Side-chain changes in a minibinder against a ribonuclease P protein

The starting design is a 63-residue minibinder that lays two helices and a trailing loop against its target, the protein component of ribonuclease P from Flavobacteriaceae. All structures and binding outcomes here are computed predictions, and none comes from an experiment.

Target sequence: MNQKFGKKDRLKSKKIIDRLFIEGKSVKSYPLKLVYVPEDNSDETGLNTAVSVPKKLVKTAVQRNRIKRLMREVFRKNKYLVINQLTSSYAFMFIYISRDEISYEQLEKSMIKVLEKFNDQHKAAEKVQ

Starting binder: GMSLAEFKAMMARKIASAKAQRAARGDPSDPEDFAIMYMIYYIIWRNRERELNGLPSDDPDDQ

Structure prediction before any mutation:
Amino acid sequence: MNQKFGKKDRLKSKKIIDRLFIEGKSVKSYPLKLVYVPEDNSDETGLNTAVSVPKKLVKTAVQRNRIKRLMREVFRKNKYLVINQLTSSYAFMFIYISRDEISYEQLEKSMIKVLEKFNDQHKAAEKVQ
Amino acid sequence: GMSLAEFKAMMARKIASAKAQRAARGDPSDPEDFAIMYMIYYIIWRNRERELNGLPSDDPDDQ
């Protein structure tokens, strides 16, 4: 459902990554960082979402895959917090910035906080003249 | 494939360009953003190199 264009080794994905880090803005709530950019070229209005769990921080593939699954699940449950307020399409990248494993409950608290910060930050940016 | 040296040179150019563009618009730079950018591209590059060299089981990071 929310996995339309996950991270893949494609030209379109690299252009989005470049835009995220050249033009994008971010919000943090440990252990999550969200980087986002408005997306004009989507055929669909909404969110294009990716997750990243860095190998430097989380060493085993089993742990990284578990954390990726948790991040996707927690976002799916809580994406209503942002979807109802969007006026345009966005590309989202959630980055796990901890070495440690995390419980679902703790990750959910951080996800909710990060999404709330996104709502506050992007609305403030839209009202600045 | 791209060698590690070629990857590092490409990333140096990408990061320099990103820094210059942010500076030109007066955007406060977070140095962590460029470290994260490097890390993301490094994982993509290394997974691509493993795939090209027949090493798909060592670090399947594309889930």

The binder's first helix sits against target I22, with R22 and R25 hydrogen bonding to the target backbone. Its second helix places I36, M37 and I40 on a hydrophobic patch formed by target I17, F21, M93 and I95. Around this patch the target is largely basic. Binder D30, E32, D33 and D59 form salt bridges there, while binder R46 and R48 lie near target lysines. Each variant is compared with the parent sequence, meaning the best design up to that point.

I40W leaves predicted affinity about the same. The tryptophan keeps the isoleucine's contacts with target I17 and M93 and trades F21 for A50. The binder shifts, gaining one contact elsewhere and losing others, so the larger ring seems to fit without net benefit. The parent sequence keeps I40.

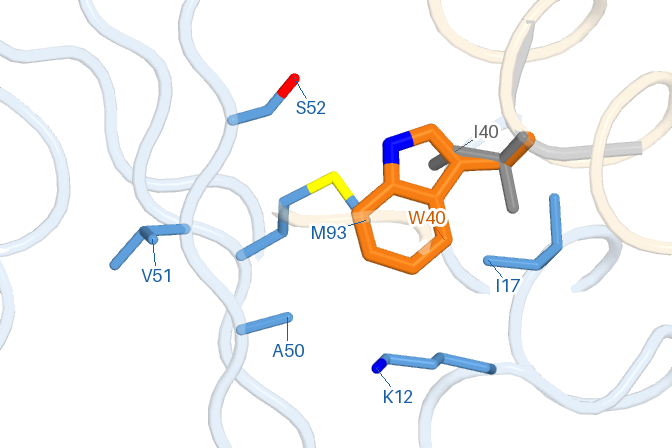
I40W near target I17, A50 and M93, with the old side chain gray, the new one orange and target residues blue. The close-ups each come from a single predicted structure, whose polar contacts are dashed; the text counts only contacts that most of the models share.

With R25F/R46H, predicted affinity falls sharply. Phenylalanine cannot replace the hydrogen bond from R25 to the backbone of target I22, while histidine reduces the positive charge near target K55. The variant has no reliable pose, and neither mutation can be blamed alone.

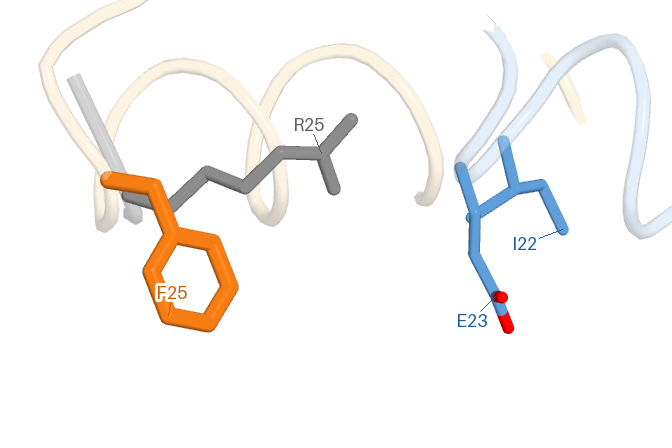
R25F beside target I22 and E23, overlaid on the parent's pose.

Q21M/R25L also brings a large fall in predicted affinity. In the parent sequence, Q21 rests against target I22 and R25 bonds to its backbone. Both become nonpolar, and the binder's placement becomes uncertain. Loss of R25, shared with the previous variant, is a plausible cause.

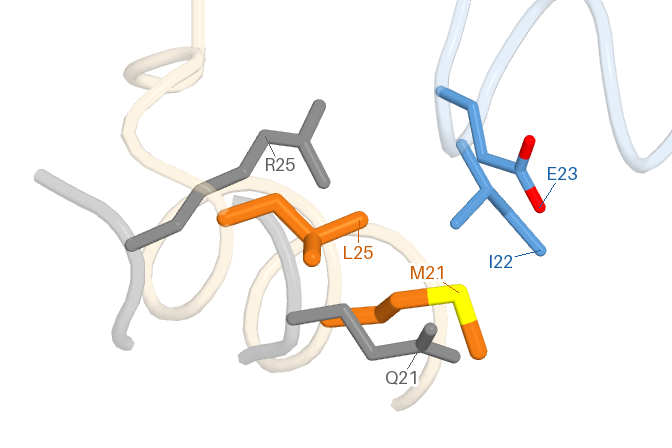
Q21M/R25L beside target I22 and E23, overlaid on the parent's pose.

Predicted affinity falls with K14T/I44Y. Threonine cannot keep the salt bridge from binder K14 to target D18, and tyrosine adds bulk where I44 only grazes target K14 and I17. Either could matter, and there is no dependable pose to consult.

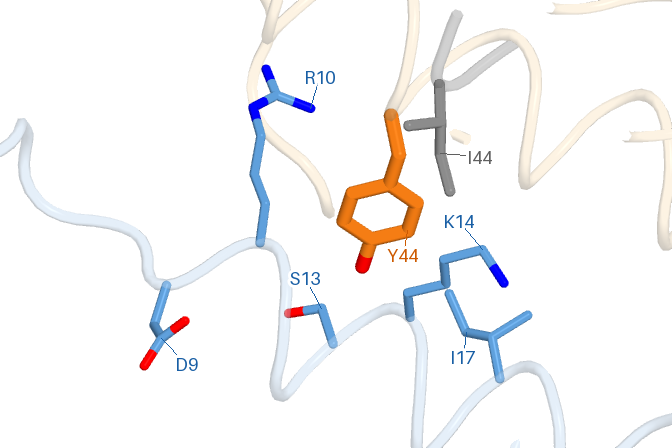
I44Y near target R10, K14 and I17.

R22T lowers predicted affinity. Binder R22 donates a hydrogen bond to the backbone of target F21, which threonine is probably too short to reach, although its pose is uncertain. The starting design remains the parent sequence.

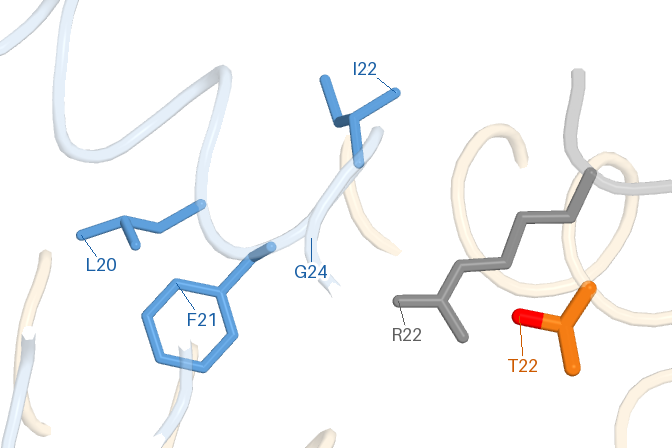
R22T near target F21, I22 and G24.

With R48E, predicted affinity rises, and the variant becomes the parent sequence. An arginine close to the positive target K14 gives way to a glutamate that forms a salt bridge with it. The pose also shifts, pairing binder E51 with target R10 and adding a backbone hydrogen bond between binder D62 and target K55, so the gain need not come from the K14 bridge itself.

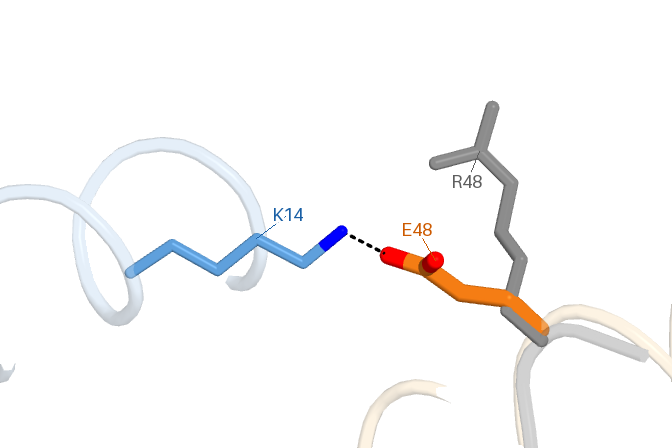
R48E beside target K14.

P60D makes little difference to predicted affinity and is not kept. Proline in the binder's tail only brushes target K68, and aspartate stays similarly loose near target N65 and K68, forming no salt bridge. The hydrogen bond from binder D62 disappears as the pose moves.

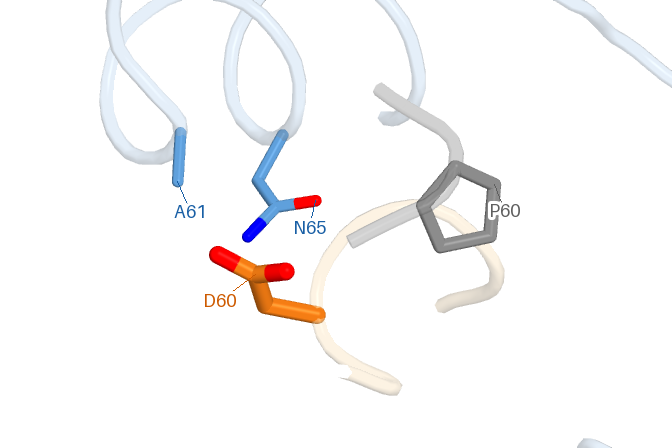
P60D near target A61 and N65.

R46D/S57P raises predicted affinity greatly, and both mutations are carried forward. R46 has no stable partner in the parent sequence, whereas D46 forms a salt bridge with target K55. Binder residue 57 makes no lasting contact before or after, though proline may stiffen the loop. In the shifted pose, binder E32, M39 and D58 gain contacts with target K33, K56 and K55, respectively. The new charge pair is an appealing explanation, but the credit belongs to the two mutations jointly.

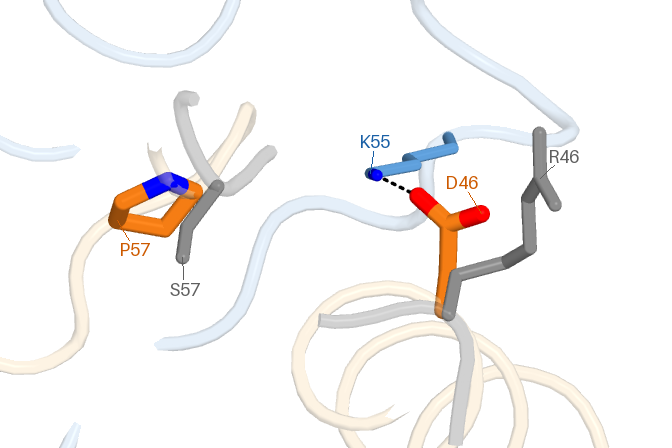
R46D/S57P with target K55.

After E48D, predicted affinity falls. The shorter acid still pairs with target K14, but binder Y41 no longer packs against that lysine. Charge is unchanged, so the cost may lie in local geometry. E48 stays.

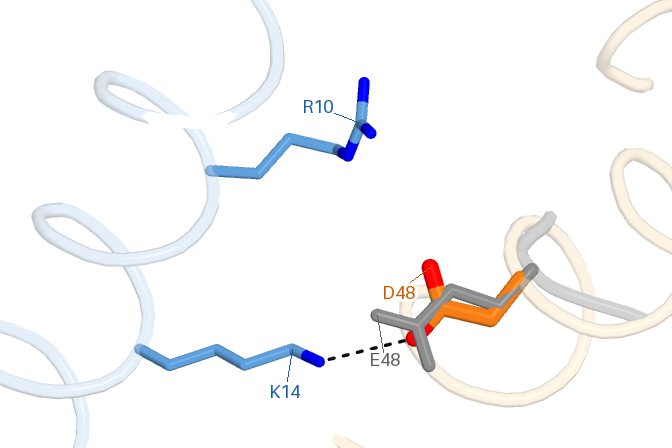
E48D near target R10 and K14.

R22L causes a steep fall in predicted affinity. In this parent sequence the arginine bonds to the backbone of both target F21 and G24. Leucine has no side-chain donor and only skims target F21 and I22, which suggests that this site calls for long polar reach.

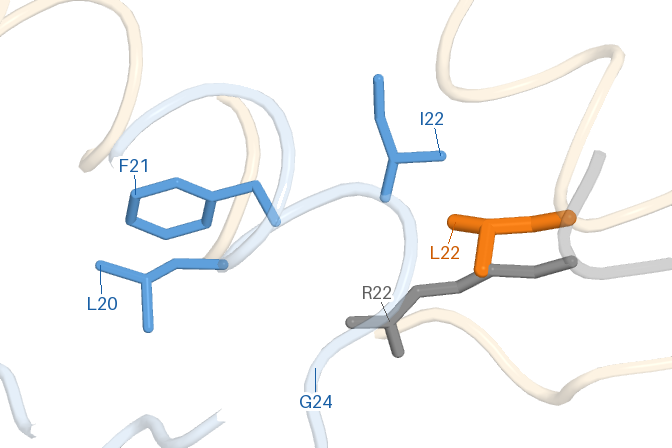
R22L near target L20, F21, I22 and G24.

For E32P/F34A, predicted affinity falls a long way. Proline contacts target F21 and V35 but gives up the glutamate's salt bridges to target K28 and K33, and alanine loses the faint contact of F34 with target F21. Binder D30 and D33 also release target K33. Disruption of this acidic cluster may explain much of the fall, though the mutations are not separated.

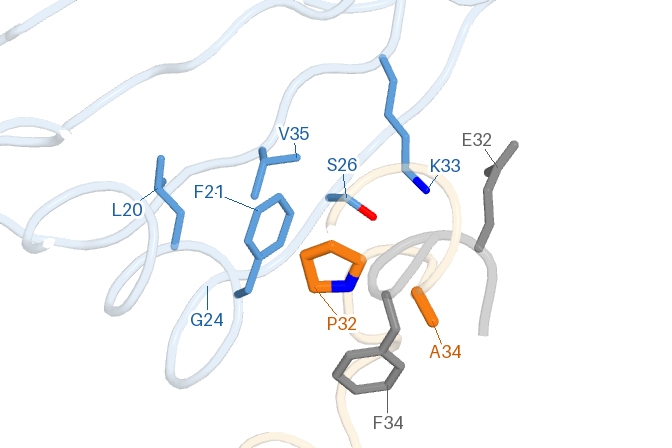
E32P/F34A near target F21, K33 and V35.

Predicted affinity falls with I43L. Isoleucine lightly touches the target stretch from S52 to K55, while leucine holds no steady contact, and binder D58 loses its packing against target K55. The differently branched side chain apparently fits less well, and the parent sequence is unchanged.

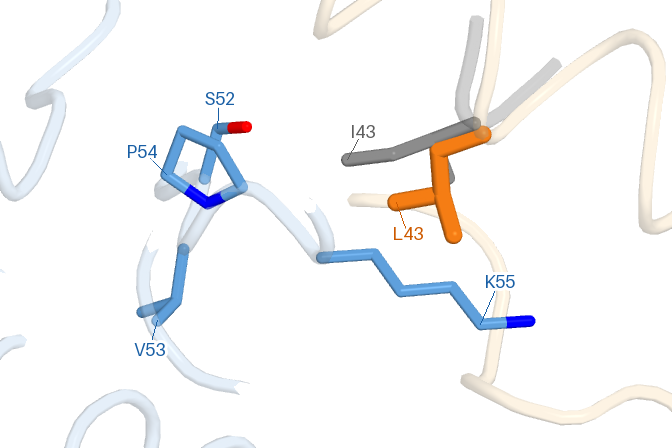
I43L beside target S52, V53, P54 and K55.

I40K/I44D sends predicted affinity far down, and no trustworthy pose emerges. Binder I40 lies among target I17, F21, M93 and I95, with binder I44 at the patch's edge. Burying a charge among nonpolar groups is costly, which probably contributes, but either mutation could be responsible.

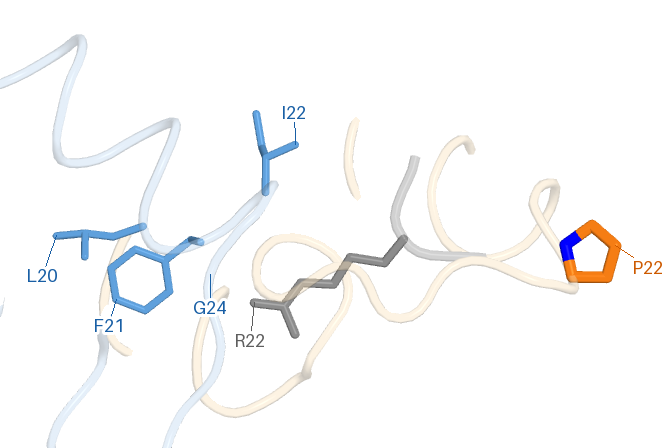
I40K/I44D with target residues including P54, K55 and I95.

I43D raises predicted affinity and enters the parent sequence. Where isoleucine makes only glancing contact, aspartate settles against target P54 and K55 and accepts a hydrogen bond from the K55 backbone. Binder N47 gains a hydrogen bond to the same lysine. Taken with I43L, this suggests that a short polar acceptor suits this loop better than a hydrocarbon does.

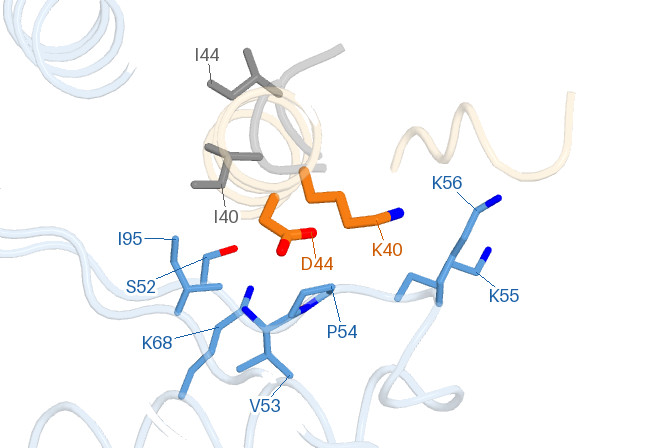
I43D beside target S52, V53, P54 and K55.

Predicted affinity rises with F34L/M37F, giving a new parent sequence. M37 packs only against target F21, whereas the F37 ring also reaches target I17, L20, V35 and M93. L34 sits against target F21 more closely than F34 does. Binder A18 and Y41 also pick up that ring as binder D33, I36 and I40 leave it. Together, the mutations appear to fill the hydrophobic patch more completely.

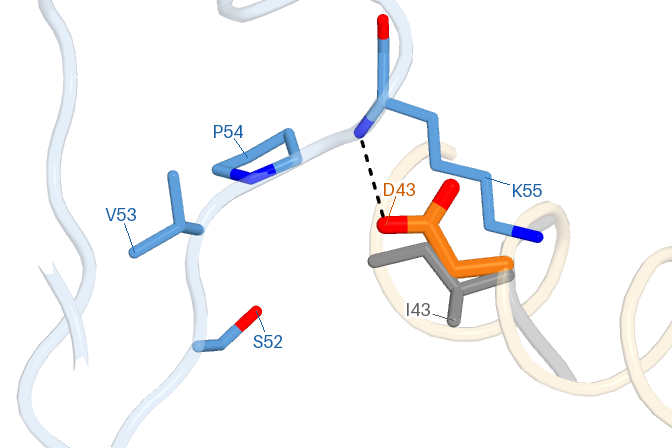
F34L/M37F among target I17, L20, F21, V35 and M93.

With E48K, predicted affinity holds roughly level, and E48 is retained. Lysine loses the salt bridge to target K14 and finds no stable partner, while packing around target F21 rearranges. The contacts do not explain why this costs so little, but the bridge seems dispensable in this background.

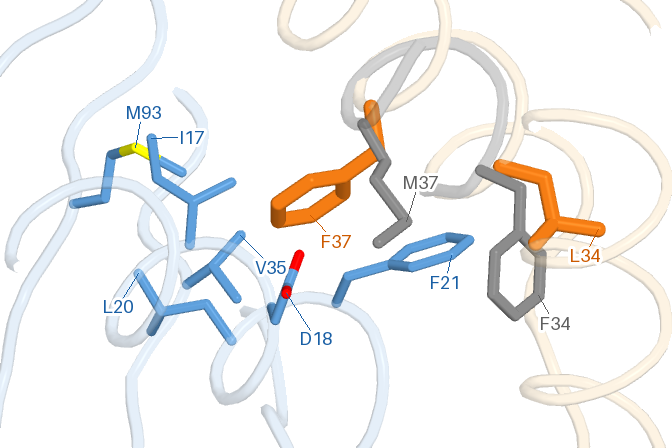
E48K near target R10 and K14.

R22L, made in the current parent sequence, lowers predicted affinity. The arginine bonds to the backbone of target F21, I22 and G24, and leucine keeps none of these contacts. Binder Q21, D27 and D30 also lose their respective partners, target I22, K25 and K33, suggesting that R22 helps seat its neighbors.

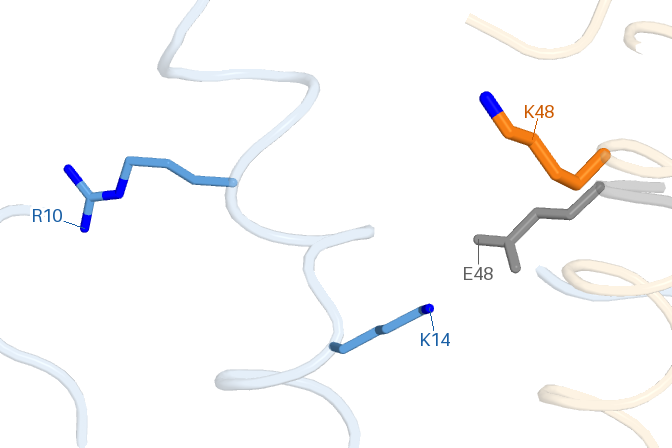
R22L near target F21, I22, E23 and G24.

The best design overall carries F34L/M37F/I43D/R46D/R48E/S57P. Its predicted affinity is far above that of the starting design, and its interface is modelled with confidence.

Final binder: GMSLAEFKAMMARKIASAKAQRAARGDPSDPEDLAIFYMIYYDIWDNEERELNGLPPDDPDDQ

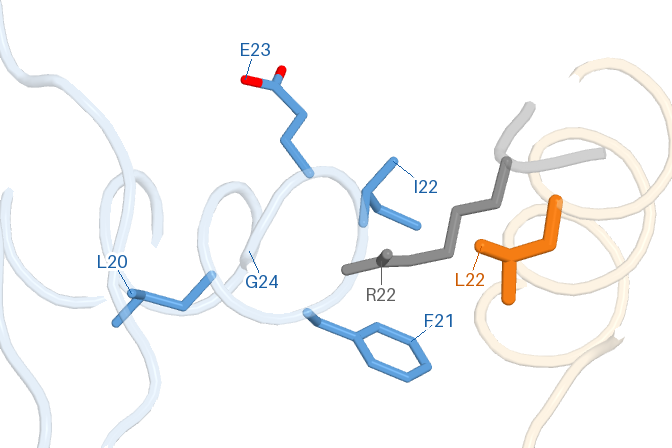
The final complex, with the target pale blue, the binder pale orange and side chains that differ from the start as orange spheres.



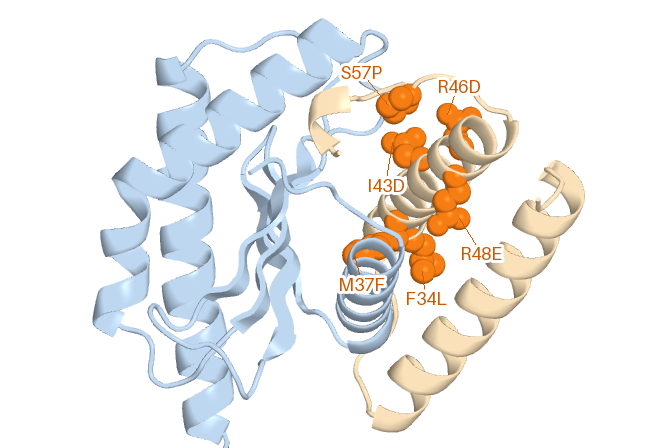